Side-chain edits in a nanobody modelled against an Escherichia coli proline dehydrogenase family protein

The target was a proline dehydrogenase family protein from Escherichia coli, possibly a single domain of it. The site comprised a largely hydrophobic helix face, a neighbouring strand and adjoining loops.

Target sequence: PGPRPSISIKLSALHPRYEVAQRERVLSELFANVLELAVRARKLNVGITIDAEEADRLELSLELYEKLMRDPAIAGWGEFGLDIQAYSKRCLPVLVWLTLLGRELGARIPLRLVKG

Starting nanobody (VHH, 126 residues): QVQLVESGGGLVQAGDSLRLSCAASGRTSSIRIMAWFRQAPGKEREFVAAILTSSDSTYYADSVRGRFTISKDNAKNTVNLRMNSLKSEDTAIYYCAAFDLYGVGGGDLTIGDIYWGQGTQVTVSS

Here is the predicted structure of the unmutated complex.
């Protein structure tokens, strides 16, 4: 009974060098860290929402999110979502992209629109 | 259930302008994004432009930025696409799309369905 609990994760808190210039390294290492947390959260029935960072890190965050959504451990879960900055000029294209992704995967994508 | 009806397509010459309209009806309260996509023969459907229903925020594909303008008329539940400086590459069936994002409690949202119109043909001759 009541709302399902969830937590929001800032990717920079999980990887000390979360920078666009180190894309391959960041994706490999951060993917493992987030996947481990997500598997634990799924077992505890606690949702996770990734903070899709602003500006320079947005594309990397979305690439990571898609890779995780396609992983068998996350697929079909429905409680792995994304926080989006509501007043970012990139909010609209991200929402379009997420909707297309969710339809492709047949997946529920929880969203939080946050103010900045 | 949301129904979308496009209008305004036709045959024009390169350099001309054309205005497409999309009328939305039905259960539109959770529709947060209206968009235009297009599909040329032999190609996949591609994004053209989008607008948030709650603001004037817009987004355009690189191929049309500066030439096309998406706008909305909330009183008439319509979205428009003004297409200037048309090129033969713009020839396609243009589809209106409505993106459903709905609340699930506690202020959170989730991705819903995409509703599509039947499409309207735009043909640009050289």
């Amino acid at each position: 009974p009541g709302p399902r609990p969830s937590i929001s994760i800032k990717l920079s808190a999980l990887h000390p060098r979360y920078e666009v210039a180190q894309r391959e390294r960041v994706l490999s290492e951060l993917f493992a860290n987030v996947l481990e947390l997500a598997v634990r959260a799924r077992k505890l029935n606690v949702g996770i929402t990734i903070d899709a960072e602003e500006a320079d890190r947005l594309e990397l965050s979305l690439e990571l999110y898609e890779k995780l959504m396609r992983d068998p451990a996350i697929a079909g879960w429905g409680e792995f979502g994304l926080d989006i900055q509501a007043y970012s000029k990139r909010c609209l294209p991200v929402l379009v992209w997420l909707t297309l992704l969710g339809r492709e995967l047949g997946a529920r994508i929880p969203l939080r629109l946050v103010k900045g | 259930q949301v129904q979308l009806v496009e209008s305004g397509g036709g045959l024009v010459q390169a350099g001309d302008s054309l205005r497409l309209s999309c009328a939305a009806s039905g259960r539109t309260s959770s529709i947060r994004i209206m968009a235009w996509f297009r599909q040329a023969p032999g190609k996949e459907r591609e994004f053209v432009a989008a607008i948030l229903t709650s603001s004037d925020s817009t987004y355009y594909a690189d191929s049309v930025r500066g030439r096309f303008t998406i706008s909305k008329d909330n009183a008439k539940n319509t979205v428009n696409l003004r297409m200037n400086s048309l090129k033969s590459e713009d020839t396609a069936i243009y589809y209106c799309a409505a993106f459903d994002l709905y609340g699930v409690g506690g202020g959170d949202l989730t991705i819903g369905d995409i509703y599509w119109g039947q499409g309207t043909q735009v043909t640009v001759s050289s």

All structures and outcomes were computed, and none was measured experimentally. Numbering ran sequentially along each chain, without an antibody scheme, and residues belong to the binder unless marked as the target's. Each round edited the best design so far, called the reference, and edits were carried forward only where stated.

Initially, binder Ile33, Phe37, Phe47, Ala50, Leu52, Tyr59, Phe99 and Ile114 covered the target helix, while CDR3 residues Leu109 and Ile111 made backbone hydrogen bonds along the target strand and its preceding loop.

(1) The short version for leucine in place of Ile33 (CDR1) and isoleucine in place of Asp108 (CDR3): likely worse binding. Ile33 had rested on target Leu92, Leu95 and Val96, and Asp108 had formed a salt bridge with target Arg112. The variant could not be placed reliably, so the altered shape and lost charge were both possible causes.

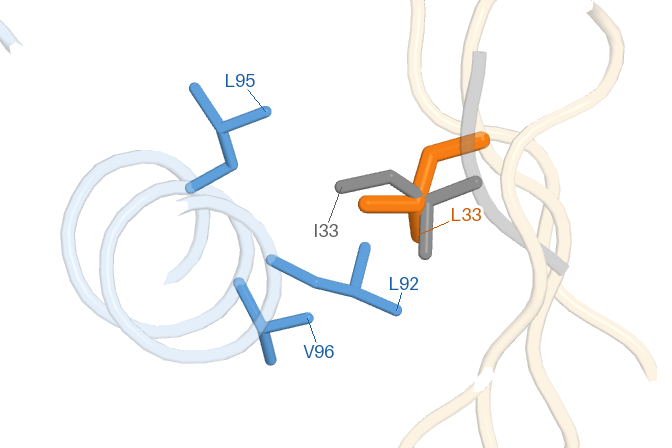
Leucine in place of Ile33 near target Leu92, Leu95 and Val96, with the old side chain gray, the new one orange and target residues blue. In every panel, a dashed line is a polar contact in that particular model; the text goes by what most predictions agree on, which may be fewer bonds.

(2) Scoring of asparagine in place of Gly107 and threonine in place of Ile111, both in CDR3, put predicted binding far above the reference. Gly107 had lacked a stable contact, whereas Asn107 lay against target Leu113 and bonded to it backbone to backbone. Thr111 gave up target Leu98 but added a hydrogen bond from its hydroxyl to the backbone of target Ile109. Together they plausibly fastened both ends of the paired segment, and this design became the reference.

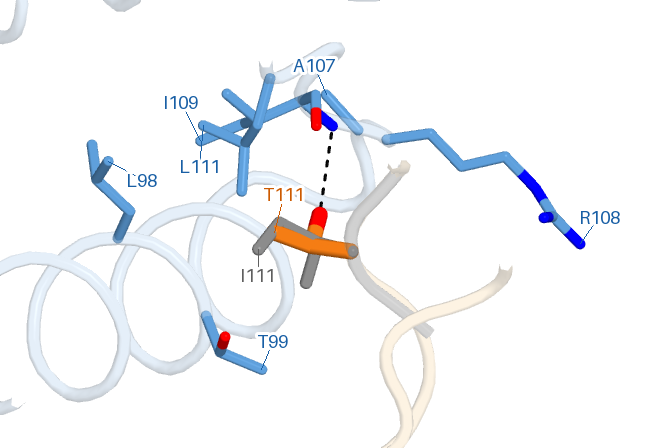
Threonine in place of Ile111, with target Leu98, Thr99, Ile109 and Leu111.

(3) Aspartate in place of Leu52 (CDR2) and leucine in place of Ile114 (CDR3) weakened predicted binding. Asp52 only grazed target Leu92, which Leu52 had covered. Leu114 kept target Arg103 but lost target Thr99 and Leu100. A new hydrogen bond between Thr111 and target Arg108 apparently did not offset the thinner hydrophobic packing.

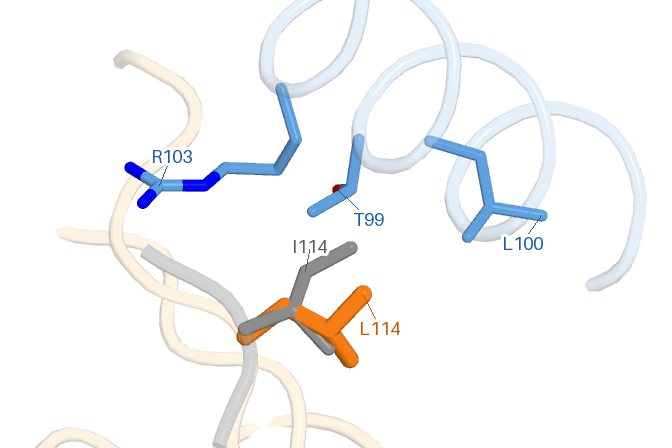
Leucine in place of Ile114, with target Thr99, Leu100 and Arg103.

(4) For leucine in place of Phe99 and arginine in place of Thr111, both in CDR3, the short version was likely much worse binding. No dependable pose emerged. Phe99 had spanned target Val96, Thr99 and Leu100, and Thr111 had sat between the target's helix and Ile109. Arginine may have been too long for that space, although its effect was not isolated.

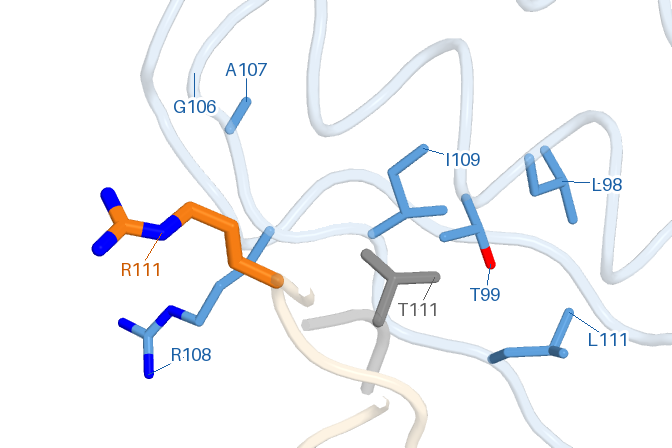
Arginine in place of Thr111, with target Leu98, Thr99, Ile109 and Leu111.

(5) Scoring of three CDR3 edits, glycine in place of Asp108, serine in place of Asp113 and alanine in place of Ile114, put expected binding far below the reference. The aspartates had paired with target Arg112 and Arg103, respectively, and Ile114 had covered the end of the target helix. Removing both charges and this bulk may explain why the model found no convincing arrangement.

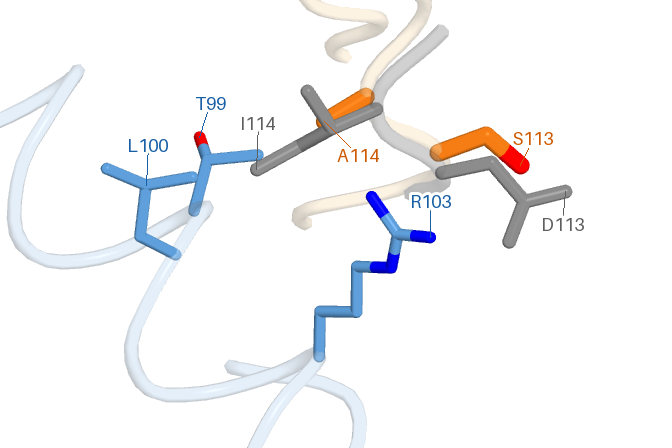
Alanine in place of Ile114 and serine in place of Asp113, with target Thr99, Leu100 and Arg103.

(6) Leucine in place of Ile51 (CDR2) and serine in place of Ile114 reduced modelled binding. Position 51 remained marginal to target Leu92. The small, polar Ser114 scarcely reached target Leu100 and Arg103, and framework residues Phe37 and Phe47 lost target Leu100 and Val96, respectively. As in round 3, this suggested that isoleucine helped seat the binder on the helix.

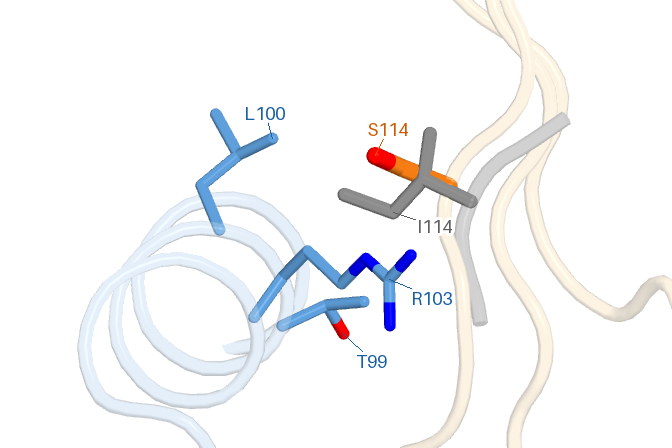
Serine in place of Ile114, with target Thr99, Leu100 and Arg103.

(7) The short version for tyrosine in place of Leu109 and glutamine in place of Thr111: likely far worse binding. The original residues had bonded to the backbone of target Leu111 and Ile109, respectively, but the variant's position was uncertain. Either enlarged side chain could have disturbed that pairing, although this was another loss involving a longer residue at 111.

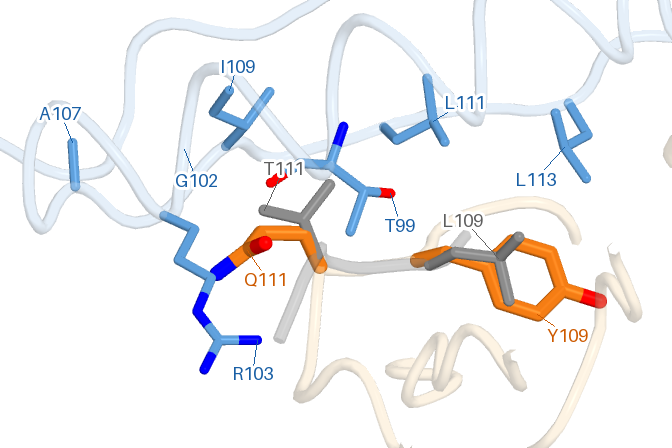
Glutamine in place of Thr111 and tyrosine in place of Leu109, with target Thr99, Ile109, Leu111 and Leu113.

(8) Scoring of aspartate in place of Asn107 and isoleucine in place of Leu109 left predicted binding about level with the reference, which was retained. Both positions kept their backbone hydrogen bonds. Asp107 traded packing on target Leu113 for a salt bridge with target Lys115, while Ile109 gained contact with target Leu111 as Thr111 lost it. These exchanges seemed to cancel.

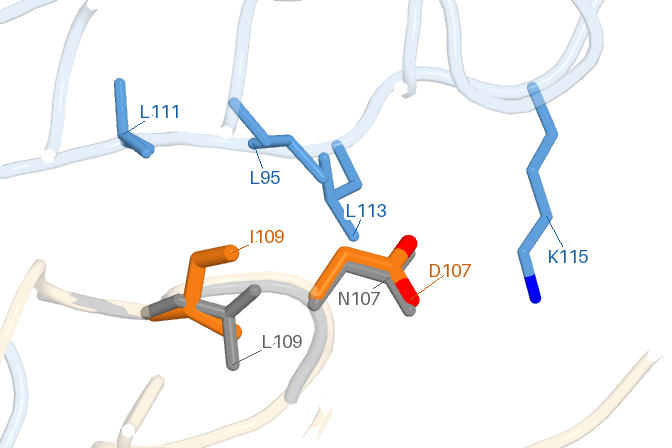
Isoleucine in place of Leu109 and aspartate in place of Asn107, with target Leu111, Leu113 and Lys115.

(9) Leucine in place of Tyr59 (CDR2) and glutamate in place of Asp108 greatly weakened predicted binding. Tyr59 had lain against target Leu92 and Pro93. The binder adopted another pose, with Leu59 on target Thr99 and Leu100 and Glu108 lacking a consistent partner. The aromatic ring may have helped fix the binder at the start of the helix.

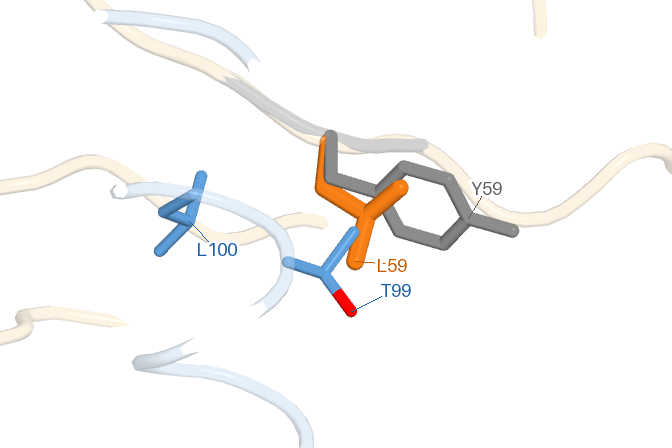
Leucine in place of Tyr59, with target Thr99 and Leu100 and the old binder laid onto the new pose.

(10) For threonine in place of Ile51, aspartate in place of Tyr59 and leucine in place of Asp100 (CDR3), the short version was likely much worse binding. The binder again shifted, and Asp59 formed a salt bridge with target Arg103, far along the helix from the tyrosine's site. Positions 51 and 100 made little or no contact before or after, which cast suspicion on the loss of Tyr59.

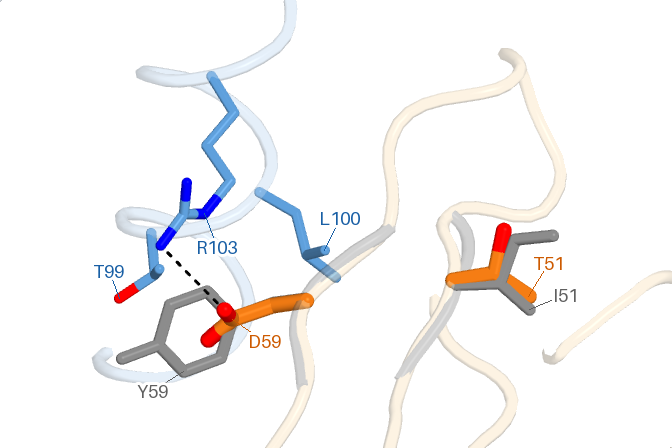
Aspartate in place of Tyr59 and threonine in place of Ile51, with target Thr99, Leu100 and Arg103 and the old binder laid onto the new pose.

(11) Scoring of tyrosine in place of Leu109 and arginine in place of Thr110 (CDR3) put predicted binding above the reference, and both edits were carried forward. Thr110 had bonded to the backbone of target Ile109. The longer, cationic Arg110 formed a salt bridge with target Glu79, bonded to the backbone of target Gly78 and Arg108, and lay along target Arg108, Ile109 and Pro110. Tyr109 kept its backbone bond and covered target Leu111 and Leu113, while Thr111 moved its packing from target Leu111 to Leu98. Tyrosine could therefore be accommodated, pointing to glutamine as the likelier problem in round 7.

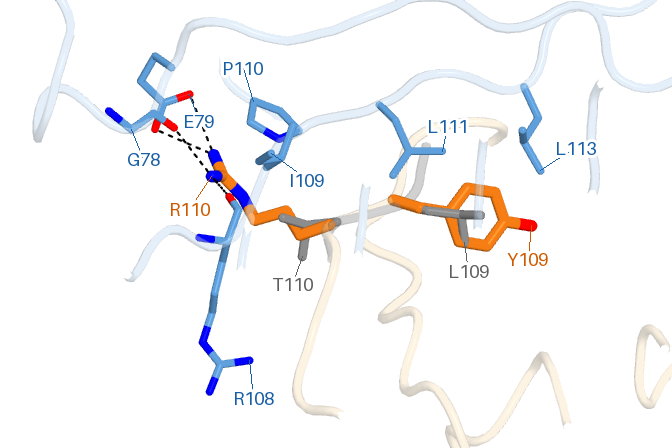
Arginine in place of Thr110 and tyrosine in place of Leu109, with target Gly78, Glu79, Arg108, Leu111 and Leu113.

(12) Isoleucine in place of Tyr59 and isoleucine in place of Leu101 (CDR3) sharply lowered expected binding. In a rearranged complex, Ile59 met target Val96, Thr99, Leu100 and Arg103, and the formerly peripheral position 101 met target Pro93 and Trp97. Every replacement of Tyr59 had thus accompanied a displaced binder, though none was tested alone.

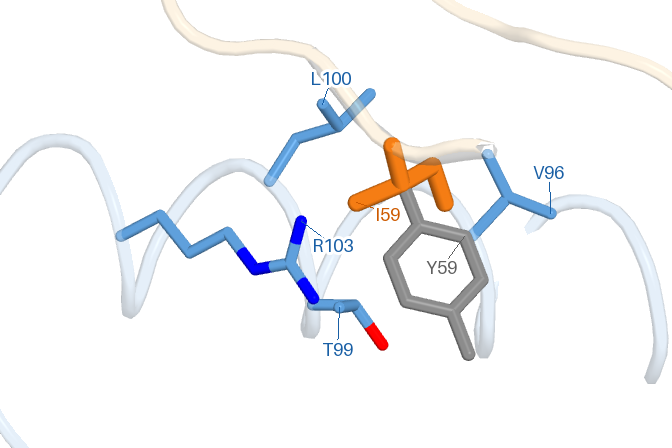
Isoleucine in place of Tyr59, with target Val96, Thr99, Leu100 and Arg103 and the old binder laid onto the new pose.

(13) The short version for valine in place of Ile33 and asparagine in place of Asp108: likely far worse binding. The pose changed, taking position 33 from target Leu92, Leu95 and Val96 to target Trp97 and Leu100. The neutral Asn108 held no lasting contact. As in round 1, hydrophobic fit and charge had changed together and could not be separated.

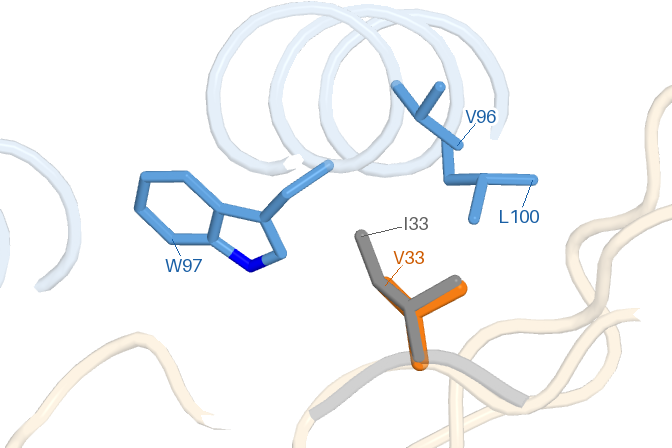
Valine in place of Ile33, with target Val96, Trp97 and Leu100 and the old binder laid onto the new pose.

(14) Scoring of three CDR3 edits, glycine in place of Val104, leucine in place of Tyr109 and glycine in place of Arg110, put modelled binding far below the reference. No trustworthy complex was obtained. Val104 had only brushed the target's N-terminus, and leucine had served at 109 before. Losing the arginine's bonds, together with glycine's added flexibility, was the more plausible cause.

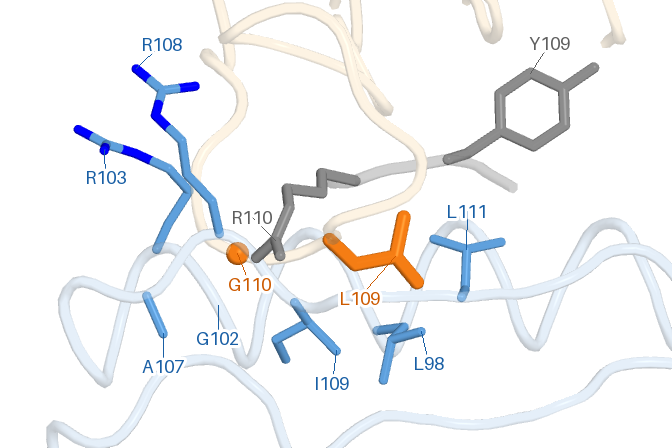
Leucine in place of Tyr109 and glycine in place of Arg110, with target Arg108, Ile109 and Leu111 and the variant laid onto the earlier design's pose.

(15) Tyrosine in place of Ile33 and tyrosine in place of Phe99 greatly weakened computed binding. The binder was repositioned, with Tyr33 bonding to the backbone of target Pro93 and lying on target Val96, Trp97 and Leu100. Tyr99 met only target Pro93, abandoning the phenylalanine's patch. The original hydrophobic surface may have had no room for the added bulk and hydroxyls.

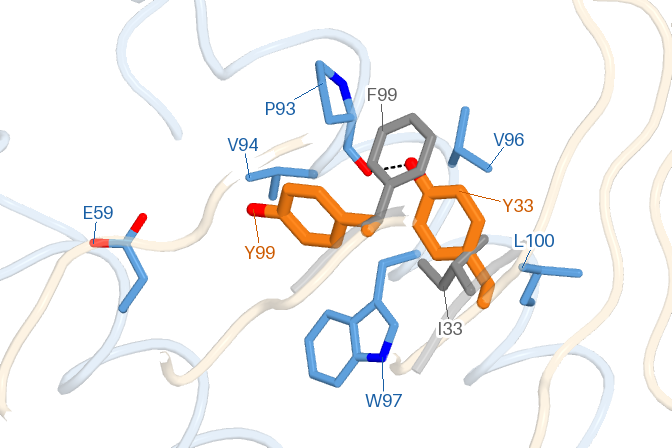
Tyrosine in place of both Ile33 and Phe99, with target Pro93, Val96, Trp97 and Leu100 and the old binder laid onto the new pose.

(16) For leucine in place of Phe99, leucine in place of Tyr109 and isoleucine in place of Arg110, the short version was likely worse binding. Leu99 no longer reached target Leu100, and Leu109 lost side-chain contact with target Leu111. Ile110 touched only target Arg108 and could not reproduce the arginine's polar bonds. These losses apparently outweighed added packing of Asn107 on target Leu113.

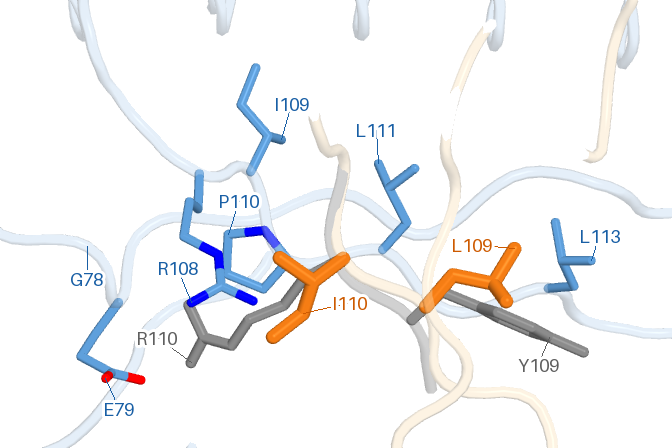
Isoleucine in place of Arg110 and leucine in place of Tyr109, with target Gly78, Glu79, Arg108, Leu111 and Leu113.

(17) Scoring of three CDR3 edits, glutamate in place of Asp100, proline in place of Gly103 and glutamate in place of Asp108, put predicted binding above the reference, which this design replaced. Glu100 remained marginal, Pro103 had no steady partner, and Glu108 lay against target Arg112 without the former salt bridge. Asn107 gained packing and a further hydrogen bond with target Leu113. The edited residues' own contacts did not explain the gain, although proline may have stiffened the loop. The tolerance of Glu108 also implicated the loss of Tyr59 in round 9.

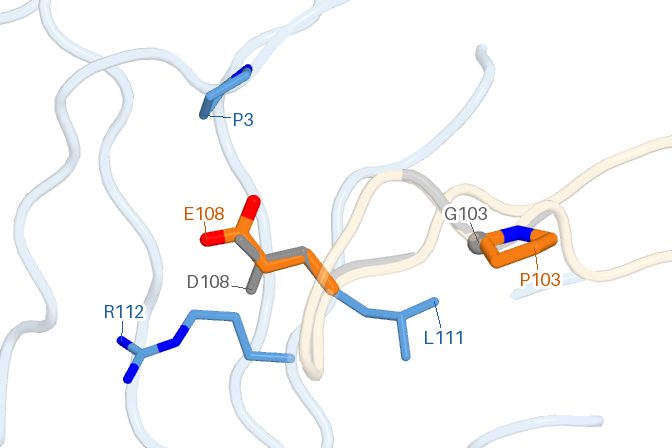
Glutamate in place of Asp108 and proline in place of Gly103, with target Pro3, Leu111 and Arg112.

(18) Proline in place of Asn107 and isoleucine in place of Thr111 severely weakened predicted binding. Pro107 retained only the backbone-to-backbone bond with target Leu113. Ile111 packed much as threonine had, but both hydrogen bonds to target Ile109 disappeared. Arg110 also lost its bonds to target Gly78, Glu79 and Arg108, suggesting that the contacts along this segment depended on one another.

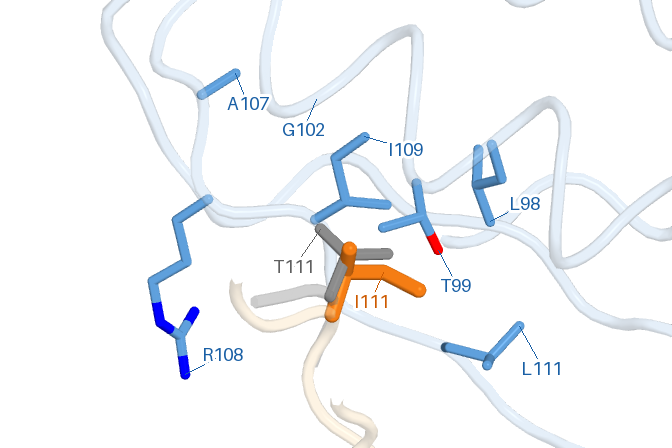
Isoleucine in place of Thr111, with target Leu98, Thr99, Ile109 and Leu111.

The round 17 design was the best overall, with a confidently modelled interface and far better predicted binding than the start. It carried Glu100, Pro103, Asn107, Glu108, Tyr109, Arg110 and Thr111, all in CDR3.

Final sequence: QVQLVESGGGLVQAGDSLRLSCAASGRTSSIRIMAWFRQAPGKEREFVAAILTSSDSTYYADSVRGRFTISKDNAKNTVNLRMNSLKSEDTAIYYCAAFELYPVGGNEYRTGDIYWGQGTQVTVSS

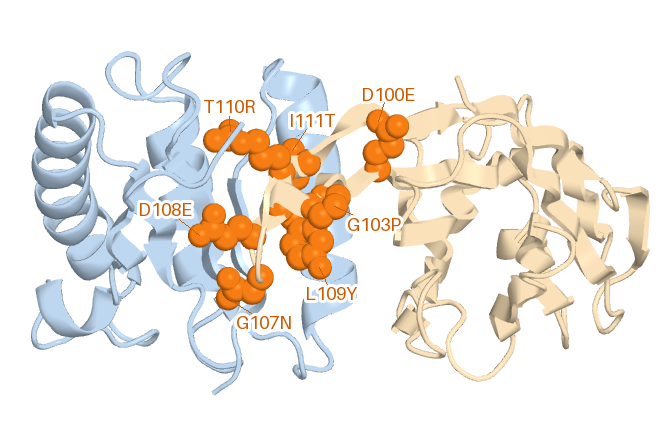
The whole final complex, with the target pale blue, the binder pale orange and side chains differing from the start as orange spheres.

The predictions favored a binder that gripped both the target's helix and its strand, though edits always came in groups and individual roles were inferred. On the helix, they favored retaining hydrophobic Ile33 and Leu52, aromatic Tyr59 and Phe99, and Ile114, with Asp113 opposite target Arg103. Along the strand, they favored backbone pairing supported by asparagine (or possibly aspartate) at 107, a hydrophobic or aromatic residue at 109, arginine at 110 reaching target Glu79, and the small, hydrogen-bonding threonine at 111. An acidic residue at 108 suited target Arg112, although a salt bridge there appeared dispensable. The predictions disfavored designs with long side chains at 111, proline at 107, glycine or isoleucine at 110, or reshaped or more polar residues against the helix, even when a displaced binder found new contacts.